Student: The target is the nucleoid-associated protein YbaB from Streptosporangiaceae.

Target sequence: MFGRMDPADLRDHDIDEAADRGERMLAWLESAREELDKVIGTGEGPSGQVKATVDANGLVLDVVYGPRALRLSSHELADETLAAVGAAAADAERQTHDLMREALPGYDPAAAQAELERLLSFE

Starting minibinder: PSRKQVTEKSLKLLKDLEDLVKELEKQGKPENKKVIKTVKKIIKIQYKIVKILSKTKNNRIFYTIHAPLFEELIAIKNFLKKKIKQ

Predicted starting complex, target first:
Amino acid sequence: MFGRMDPADLRDHDIDEAADRGERMLAWLESAREELDKVIGTGEGPSGQVKATVDANGLVLDVVYGPRALRLSSHELADETLAAVGAAAADAERQTHDLMREALPGYDPAAAQAELERLLSFE
Amino acid sequence: PSRKQVTEKSLKLLKDLEDLVKELEKQGKPENKKVIKTVKKIIKIQYKIVKILSKTKNNRIFYTIHAPLFEELIAIKNFLKKKIKQ
């Protein structure tokens, strides 16, 4: 005794809501674009003797060695550099997520990334 | 997937929507006049969004925003196909 179950996924008012969402997203992108493009991450190794700077995507822009960096062994210096770059990349990611959260209050970076990968996957 | 591939897919979906809107418009049904106008507005907005995203340096923003954009374009495509069949 079940009536016909709904085939209509989107209705006319859903189209109006999509237009409103699009307008809000466009306005946000126009106002925030410059700030999003200026993200710079910084980080340092545990000793404080290696500091790294990365762009918004984690591409290394600069590495600076402190006055005691060369007292480290070569493999210690390499480990410090990797740690500094990793910390800088994490810092850049945090800044980007903070900006997204301001504009998109329900933003969950892990869920958003997983959903994007699912929707856009290619063989 | 590359940013180029994502952008190309979005632009293809937008072109598909334009073609479907023209088909629906050709039917001349007065009950569809308002929704056609709104979909045309959405298409213009989404082209602008895709253009801004293609220029951003921030890959995280690019991919994160394209996901709901893709879902929405696909849903609107299916909506238009359904309207054309009615």

Tutor: Every structure and binding outcome here is computed, not measured.

Student: The first candidate is T56L/R60A/F70I. Binder Thr56 hydrogen-bonds to target Asp37, Arg60 pairs with target Glu93, and Phe70 touches target Leu120. Would these changes give a firmer hold?

Tutor: Yes, the predicted hold is firmer, and this becomes the running best. Leu56 meets target Leu36, Ala60 target Pro109, and Ile70 target Leu119. Nonpolar contacts may suit these spots, but no single change can take the credit.

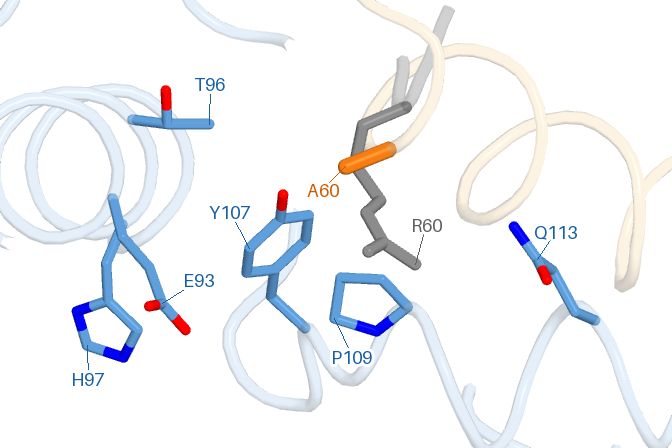
R60A, with the old side chain gray, the new one orange, and target residues including Glu93 and Pro109 blue. These views use one predicted model apiece and draw its polar contacts as dashes; the discussion ignores those that don't recur across predictions.

Student: Binder Pro1 touches target Leu116, Glu117 and Leu120, while Leu56 touches target Leu36. Would you expect P1M/L56T to loosen the hold?

Tutor: No, the modelled hold is about unchanged, so the running best stays. Met1 loses target Leu116, and Thr56 regains its bond to target Asp37. That suggests leucine at 56 is not essential.

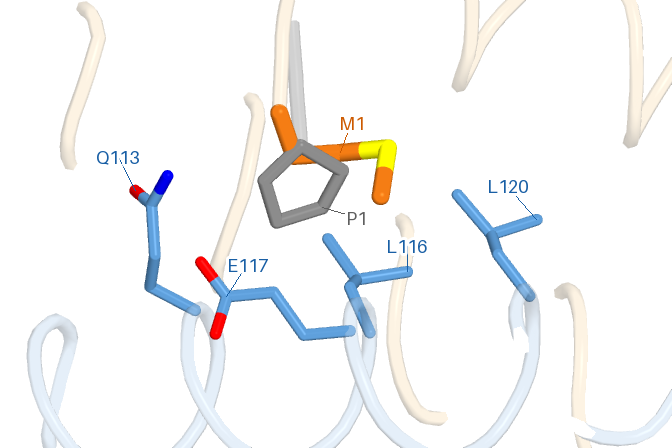
P1M beside target Leu116, Glu117 and Leu120.

Student: Binder Asn59 makes a backbone hydrogen bond to target Asn57, and Pro68 has no lasting target contact. Does N59Y/P68Q strengthen binding?

Tutor: No, predicted binding stays roughly where it was, and neither change is kept. Tyr59 preserves the bond, probably because it needs no particular side chain. Gln68 reaches target Leu104 without evident benefit.

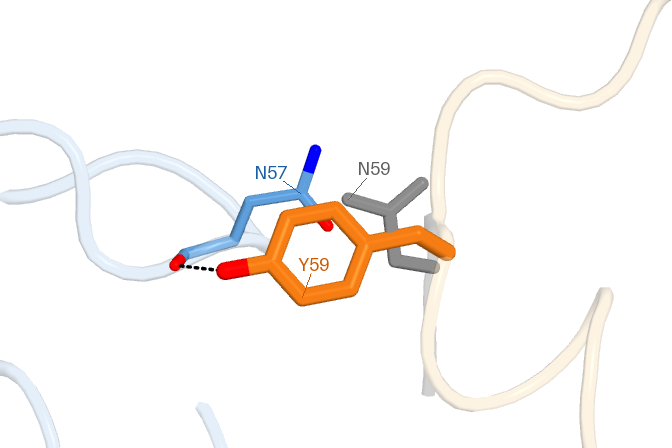
N59Y beside target Asn57.

Student: Binder Leu56 rests on target Leu36, and Phe79 on target Leu10, Arg11, Asp12 and Ile15. How does L56M/F79Y affect the bound state?

Tutor: Its computed stability is essentially unaltered, so the running best stands. Met56 adds target Arg33, and Tyr79 hydrogen-bonds to target Asp12. Both conservative changes retain the old contacts, which may explain the tie.

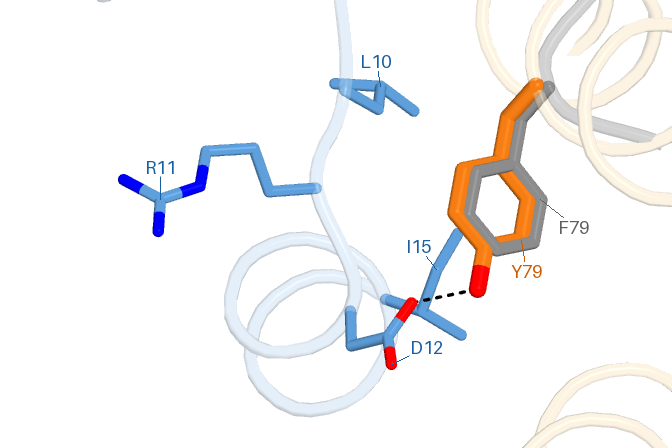
F79Y beside target Leu10, Arg11, Asp12 and Ile15.

Student: Binder Leu17 has no regular target partner, Thr38 touches target Ile15, and Ile49 sits among target Gly22, Met25, Leu26 and Leu29. Would L17I/T38E/I49L bind better or worse than the running best?

Tutor: Worse, by prediction, so it is dropped. Ile17 still has no partner, Glu38 lies near target Asp16, and Leu49 retains only target Met25 and Leu26. Repulsion between the acids or poorer packing could be responsible.

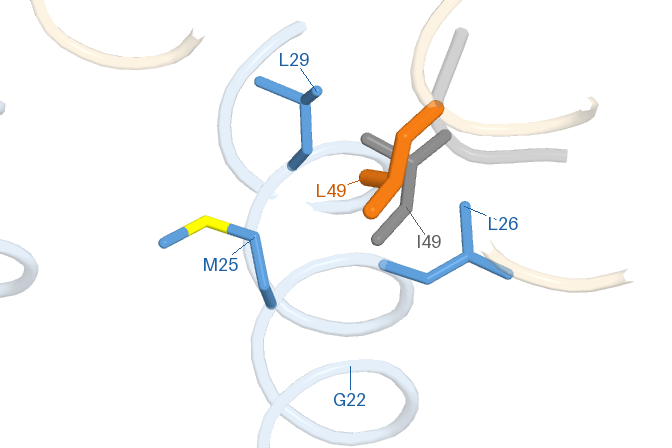
I49L among target Gly22, Met25, Leu26 and Leu29.

Student: Binder Ile49 covers that same patch, and Ile70 touches target Leu119. True or false: I49W/I70W binds about as well as the running best?

Tutor: False; it is predicted to bind worse and is set aside. Trp49 adds target Phe2 and a hydrogen bond to the target's Gly22 backbone, while Trp70 adds target Leu116 and Leu120. However, binder Pro1 and Val6 lose target Leu116, so the bulky rings may displace neighbouring contacts.

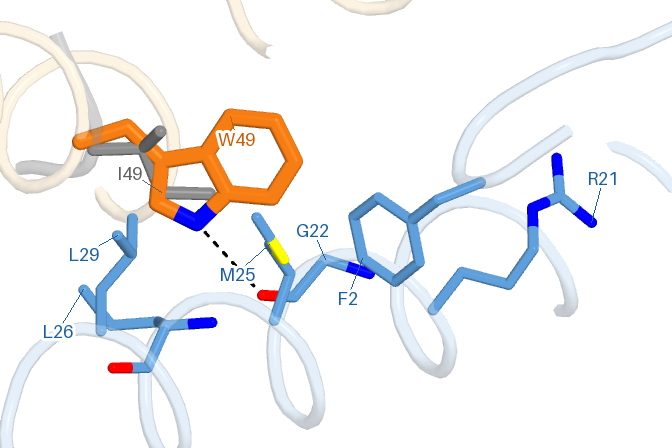
I49W among target Phe2, Gly22, Met25, Leu26 and Leu29.

Student: Binder Ala60 touches target Pro109, Ile61 meets target Leu36, Thr96 and Met100, and Glu71 lies by target Arg4, Met5 and Glu115. Would A60M/I61V/E71K hold on more firmly?

Tutor: Yes, more firmly in the model, making it the running best. Met60 adds target Glu93, Thr96 and His97, Val61 keeps target Leu36 and Met100, and Lys71 lies against target Phe2 and Leu119. Broader packing at 60 and relief of repulsion from target Glu115 are plausible causes, though neither is isolated.

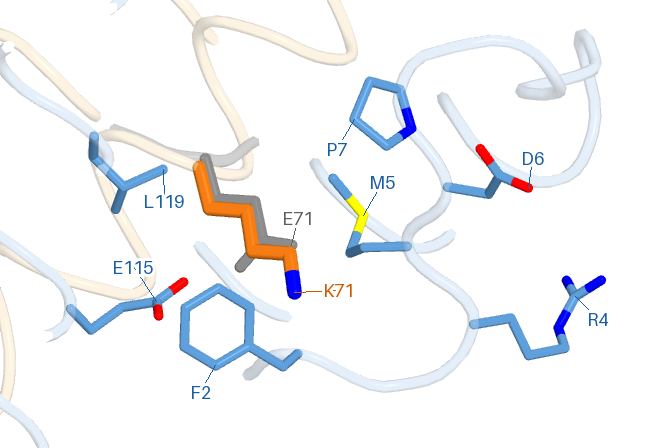
E71K near target Phe2, Arg4, Glu115 and Leu119.

Student: Binder Ile52 touches target Leu29 and Arg33, Met60 has those new contacts, and Ala75 meets target Pro7 and Leu10. Should I52L/M60K/A75I loosen the hold?

Tutor: No, the expected hold is much the same, and the running best stays. Leu52 touches target Leu29 and Glu30, Lys60 forms a salt bridge with target Glu93, and Ile75 switches to target Phe2. The gains may offset the lost packing.

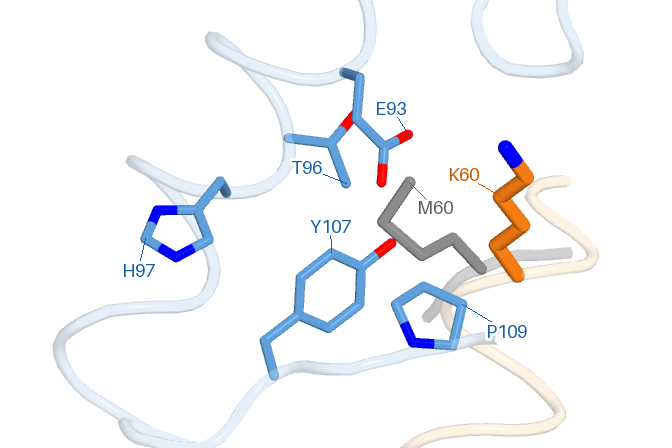
M60K near target Glu93, Thr96, His97 and Pro109.

Student: Binder Gln5 grazes target Leu120, Met60 reaches target Glu93 among others, and Leu69 has no stable target contact. Does Q5E/M60L/L69G strengthen binding?

Tutor: No, predicted binding gets weaker, so nothing carries forward. Glu5 remains marginal, Leu60 loses target Glu93, and binder Lys57 loses its backbone bond to target Asp37. Glycine's flexibility may also destabilise the binder's third helix.

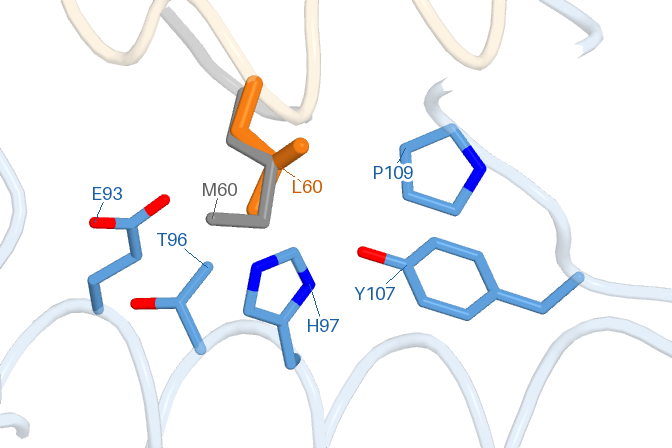
M60L near target Glu93, Thr96, His97 and Pro109.

Student: Binder Ile42 touches target Ile15, Ala18 and Ala19, Lys71 target Phe2 and Leu119, and Phe79 the patch around target Leu10. What does I42V/K71Y/F79G do to the bound state?

Tutor: Its modelled stability hardly shifts, so the running best remains. Val42 loses target Ile15, and Gly79 only brushes the target. Tyr71 touches target Arg4 and Leu119 and bonds to the target's Met5 backbone. It may compensate, or the lost contacts may matter little.

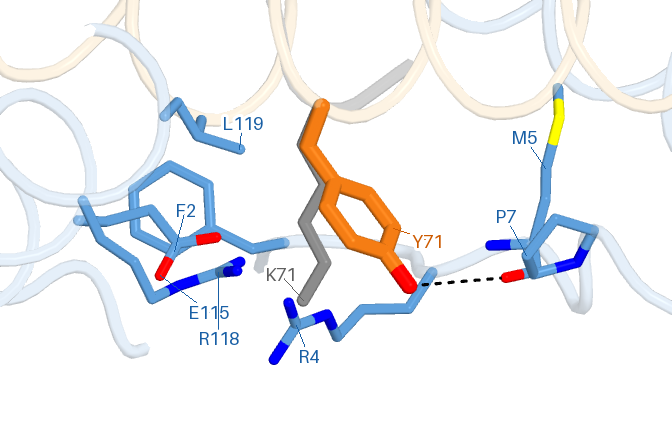
K71Y near target Arg4, Met5 and Leu119.

Student: Binder Ile65 touches target Met25, Leu29 and Met100, Leu69 lacks a target partner, and Ile76 skims target Leu10 and Ile15. Would I65M/L69P/I76G bind better or worse?

Tutor: Worse in the prediction, and it is discarded. Met65 trades target Leu29 for Trp28 and Leu104, Pro69 touches target Met25, and Gly76 has no lasting contact. Proline and glycine both tend to disrupt helices, a likely cause here.

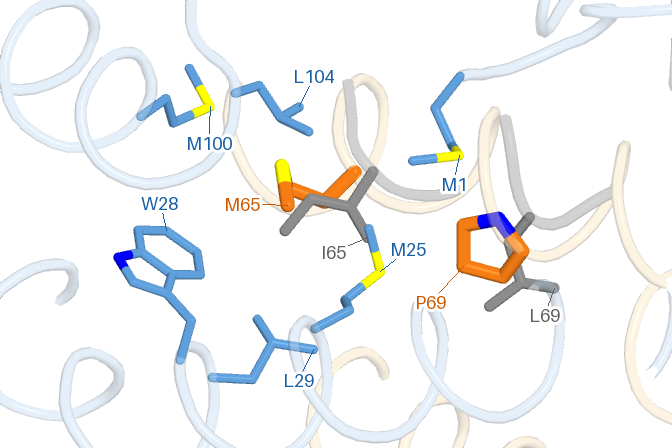
I65M/L69P near target Met25, Trp28, Met100 and Leu104.

Student: Binder Lys34 pairs with target Asp16. In the binder's loop, Lys57 makes backbone bonds to target Asp37 and Asn57, and Asn58 bonds to target Leu36, Asp37 and Thr96. True or false: K34Y/K57N/N58M ties with the running best?

Tutor: False; computed binding is worse, so it is not kept. Tyr34 replaces the salt bridge with a hydrogen bond, and binder Asn57 retains the backbone bonds. Met58 nestles against target Leu36, Val39, Ala56 and Thr96 but loses the hydrogen bonds. Packing may be a poor substitute for these polar links.

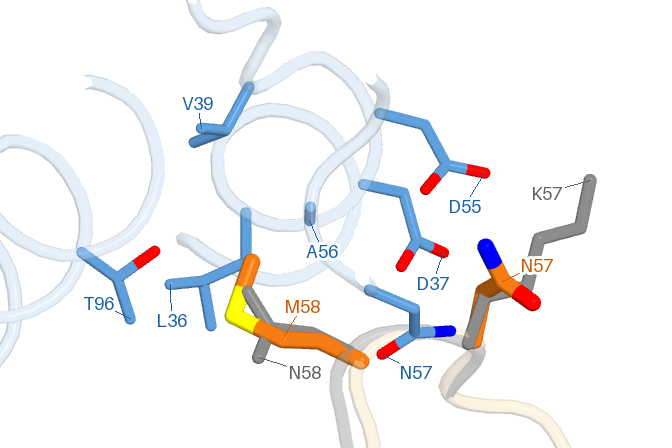
K57N/N58M near target Leu36, Asp37, Ala56 and Thr96.

Student: Binder Asn58 makes those bonds, and Ile42 touches target Ile15, Ala18 and Ala19. Would I42A/N58H give a firmer hold?

Tutor: No, it is predicted to hold about as firmly, leaving the running best in place. Ala42 keeps only target Ala19. His58 still bonds to target Asp37 and Thr96, which may be why it is tolerated.

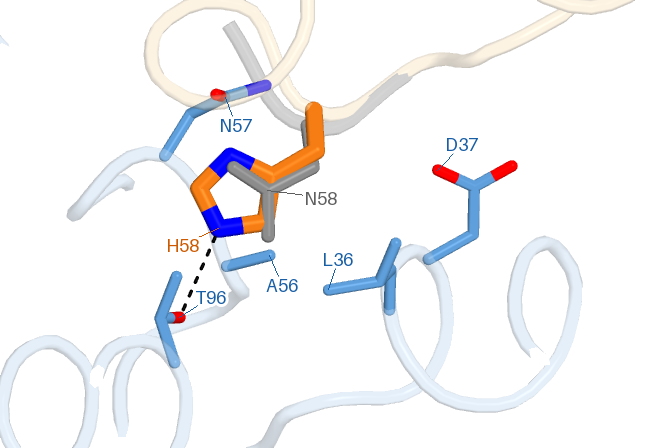
N58H near target Leu36, Asp37, Ala56 and Thr96.

Student: Binder Lys9 touches target Leu120 and bonds to the target's Phe122 backbone, Phe79 covers the target's Leu10 patch, and Lys83 pairs with target Asp12. Would you expect K9Y/F79S/K83N to loosen the hold?

Tutor: No, the computed hold is similar, and the running best stands. Tyr9 lies against target Leu120 and Phe122, Ser79 keeps only target Arg11, and Asn83 loses contact. This end of the third helix seems to contribute little.

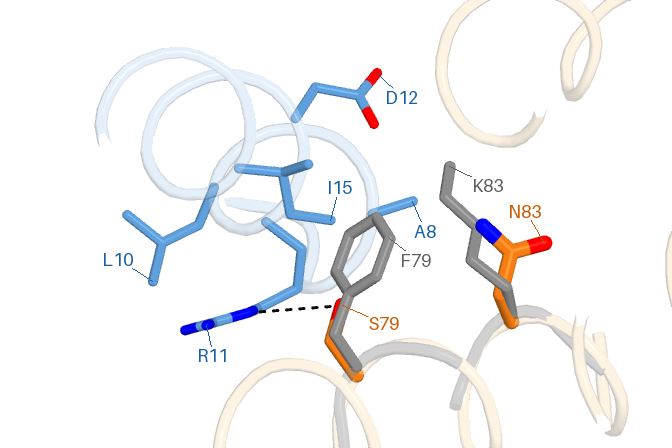
F79S/K83N near target Leu10, Arg11, Asp12 and Ile15.

Student: Binder Leu56 now touches target Arg33 and Asp37, and Ala75 target Pro7 and Leu10. Does L56H/A75L strengthen binding?

Tutor: No, modelled binding weakens, so both changes are dropped. His56 touches target Leu36 and bonds to target Asp37, while Leu75 keeps only target Leu10. Binder Lys57 and Asn58 lose bonds to target Asp37 and Leu36 respectively, suggesting a disturbed loop.

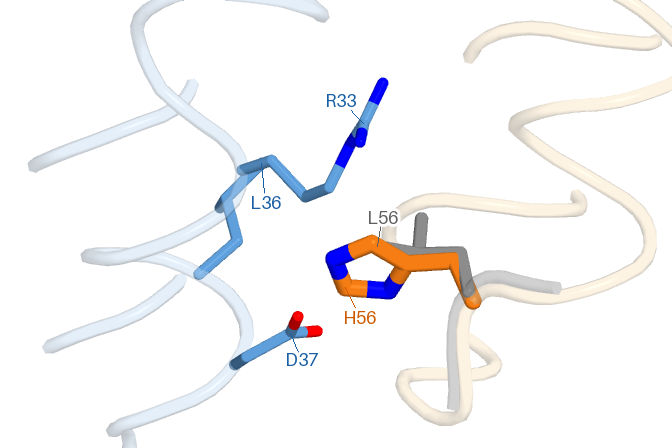
L56H beside target Arg33, Leu36 and Asp37.

Student: Binder Gln5 grazes target Leu120, and Val61 touches target Leu36 and Met100. How would you characterise the impact of Q5M/V61A on the bound state?

Tutor: It is predicted to be stabilised, and both changes are kept. Binder Met5 settles against target Leu120, Ala61 retains valine's partners, and binder Asn58 gains packing with target Leu36. A more hydrophobic contact at 5 or a closer fit around 61 could explain it.

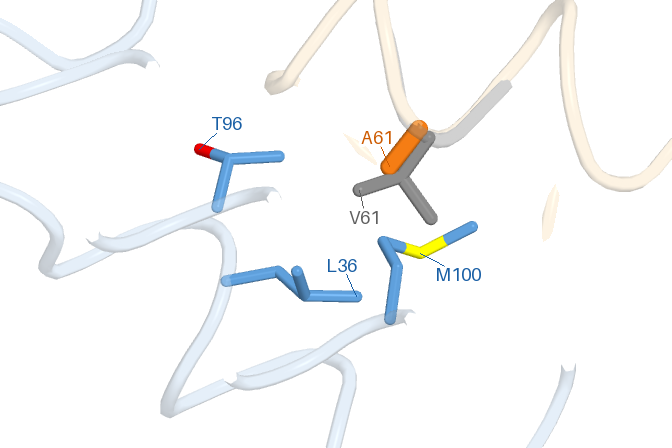
V61A beside target Leu36, Thr96 and Met100.

Student: Which design is best overall?

Tutor: That one, carrying Q5M/T56L/R60M/I61A/F70I/E71K. It is predicted to bind far better than the start, with a confidently modelled interface.

Final sequence: PSRKMVTEKSLKLLKDLEDLVKELEKQGKPENKKVIKTVKKIIKIQYKIVKILSKLKNNMAFYTIHAPLIKELIAIKNFLKKKIKQ

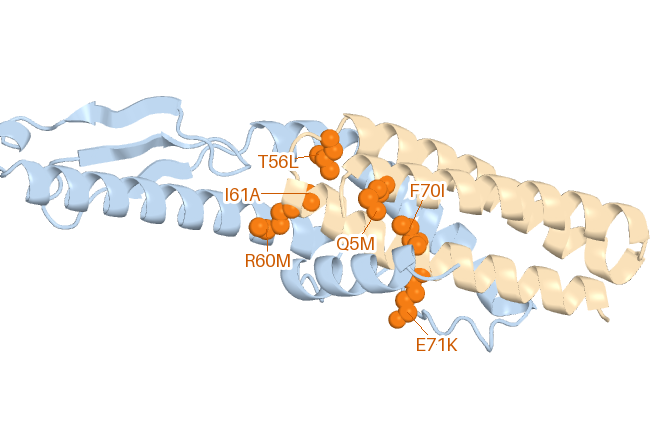
The final complex, with the target pale blue, the binder pale orange, and side chains that differ from the start as orange spheres.

Student: What does this target want from a binder?

Tutor: The predictions favor nonpolar side chains of moderate size against the target's helices: binder Ile49 on target Met25 and Leu26, Ile65 on target Trp28 and Met100, and Met5 and Ile70 on target Leu120 and Leu119 respectively. In the binder they also favor a small residue at 61, methionine or lysine at 60, and a loop at 57 to 59 that keeps its hydrogen bonds, with asparagine or histidine at 58. Positions 42 and 79 tolerate much smaller side chains.

They disfavor binder acids near target Asp16 or Glu115, tryptophans at binder 49 and 70, and glycine or proline at binder 69, within the third helix. Since the changes come in groups, each single-position preference remains an inference.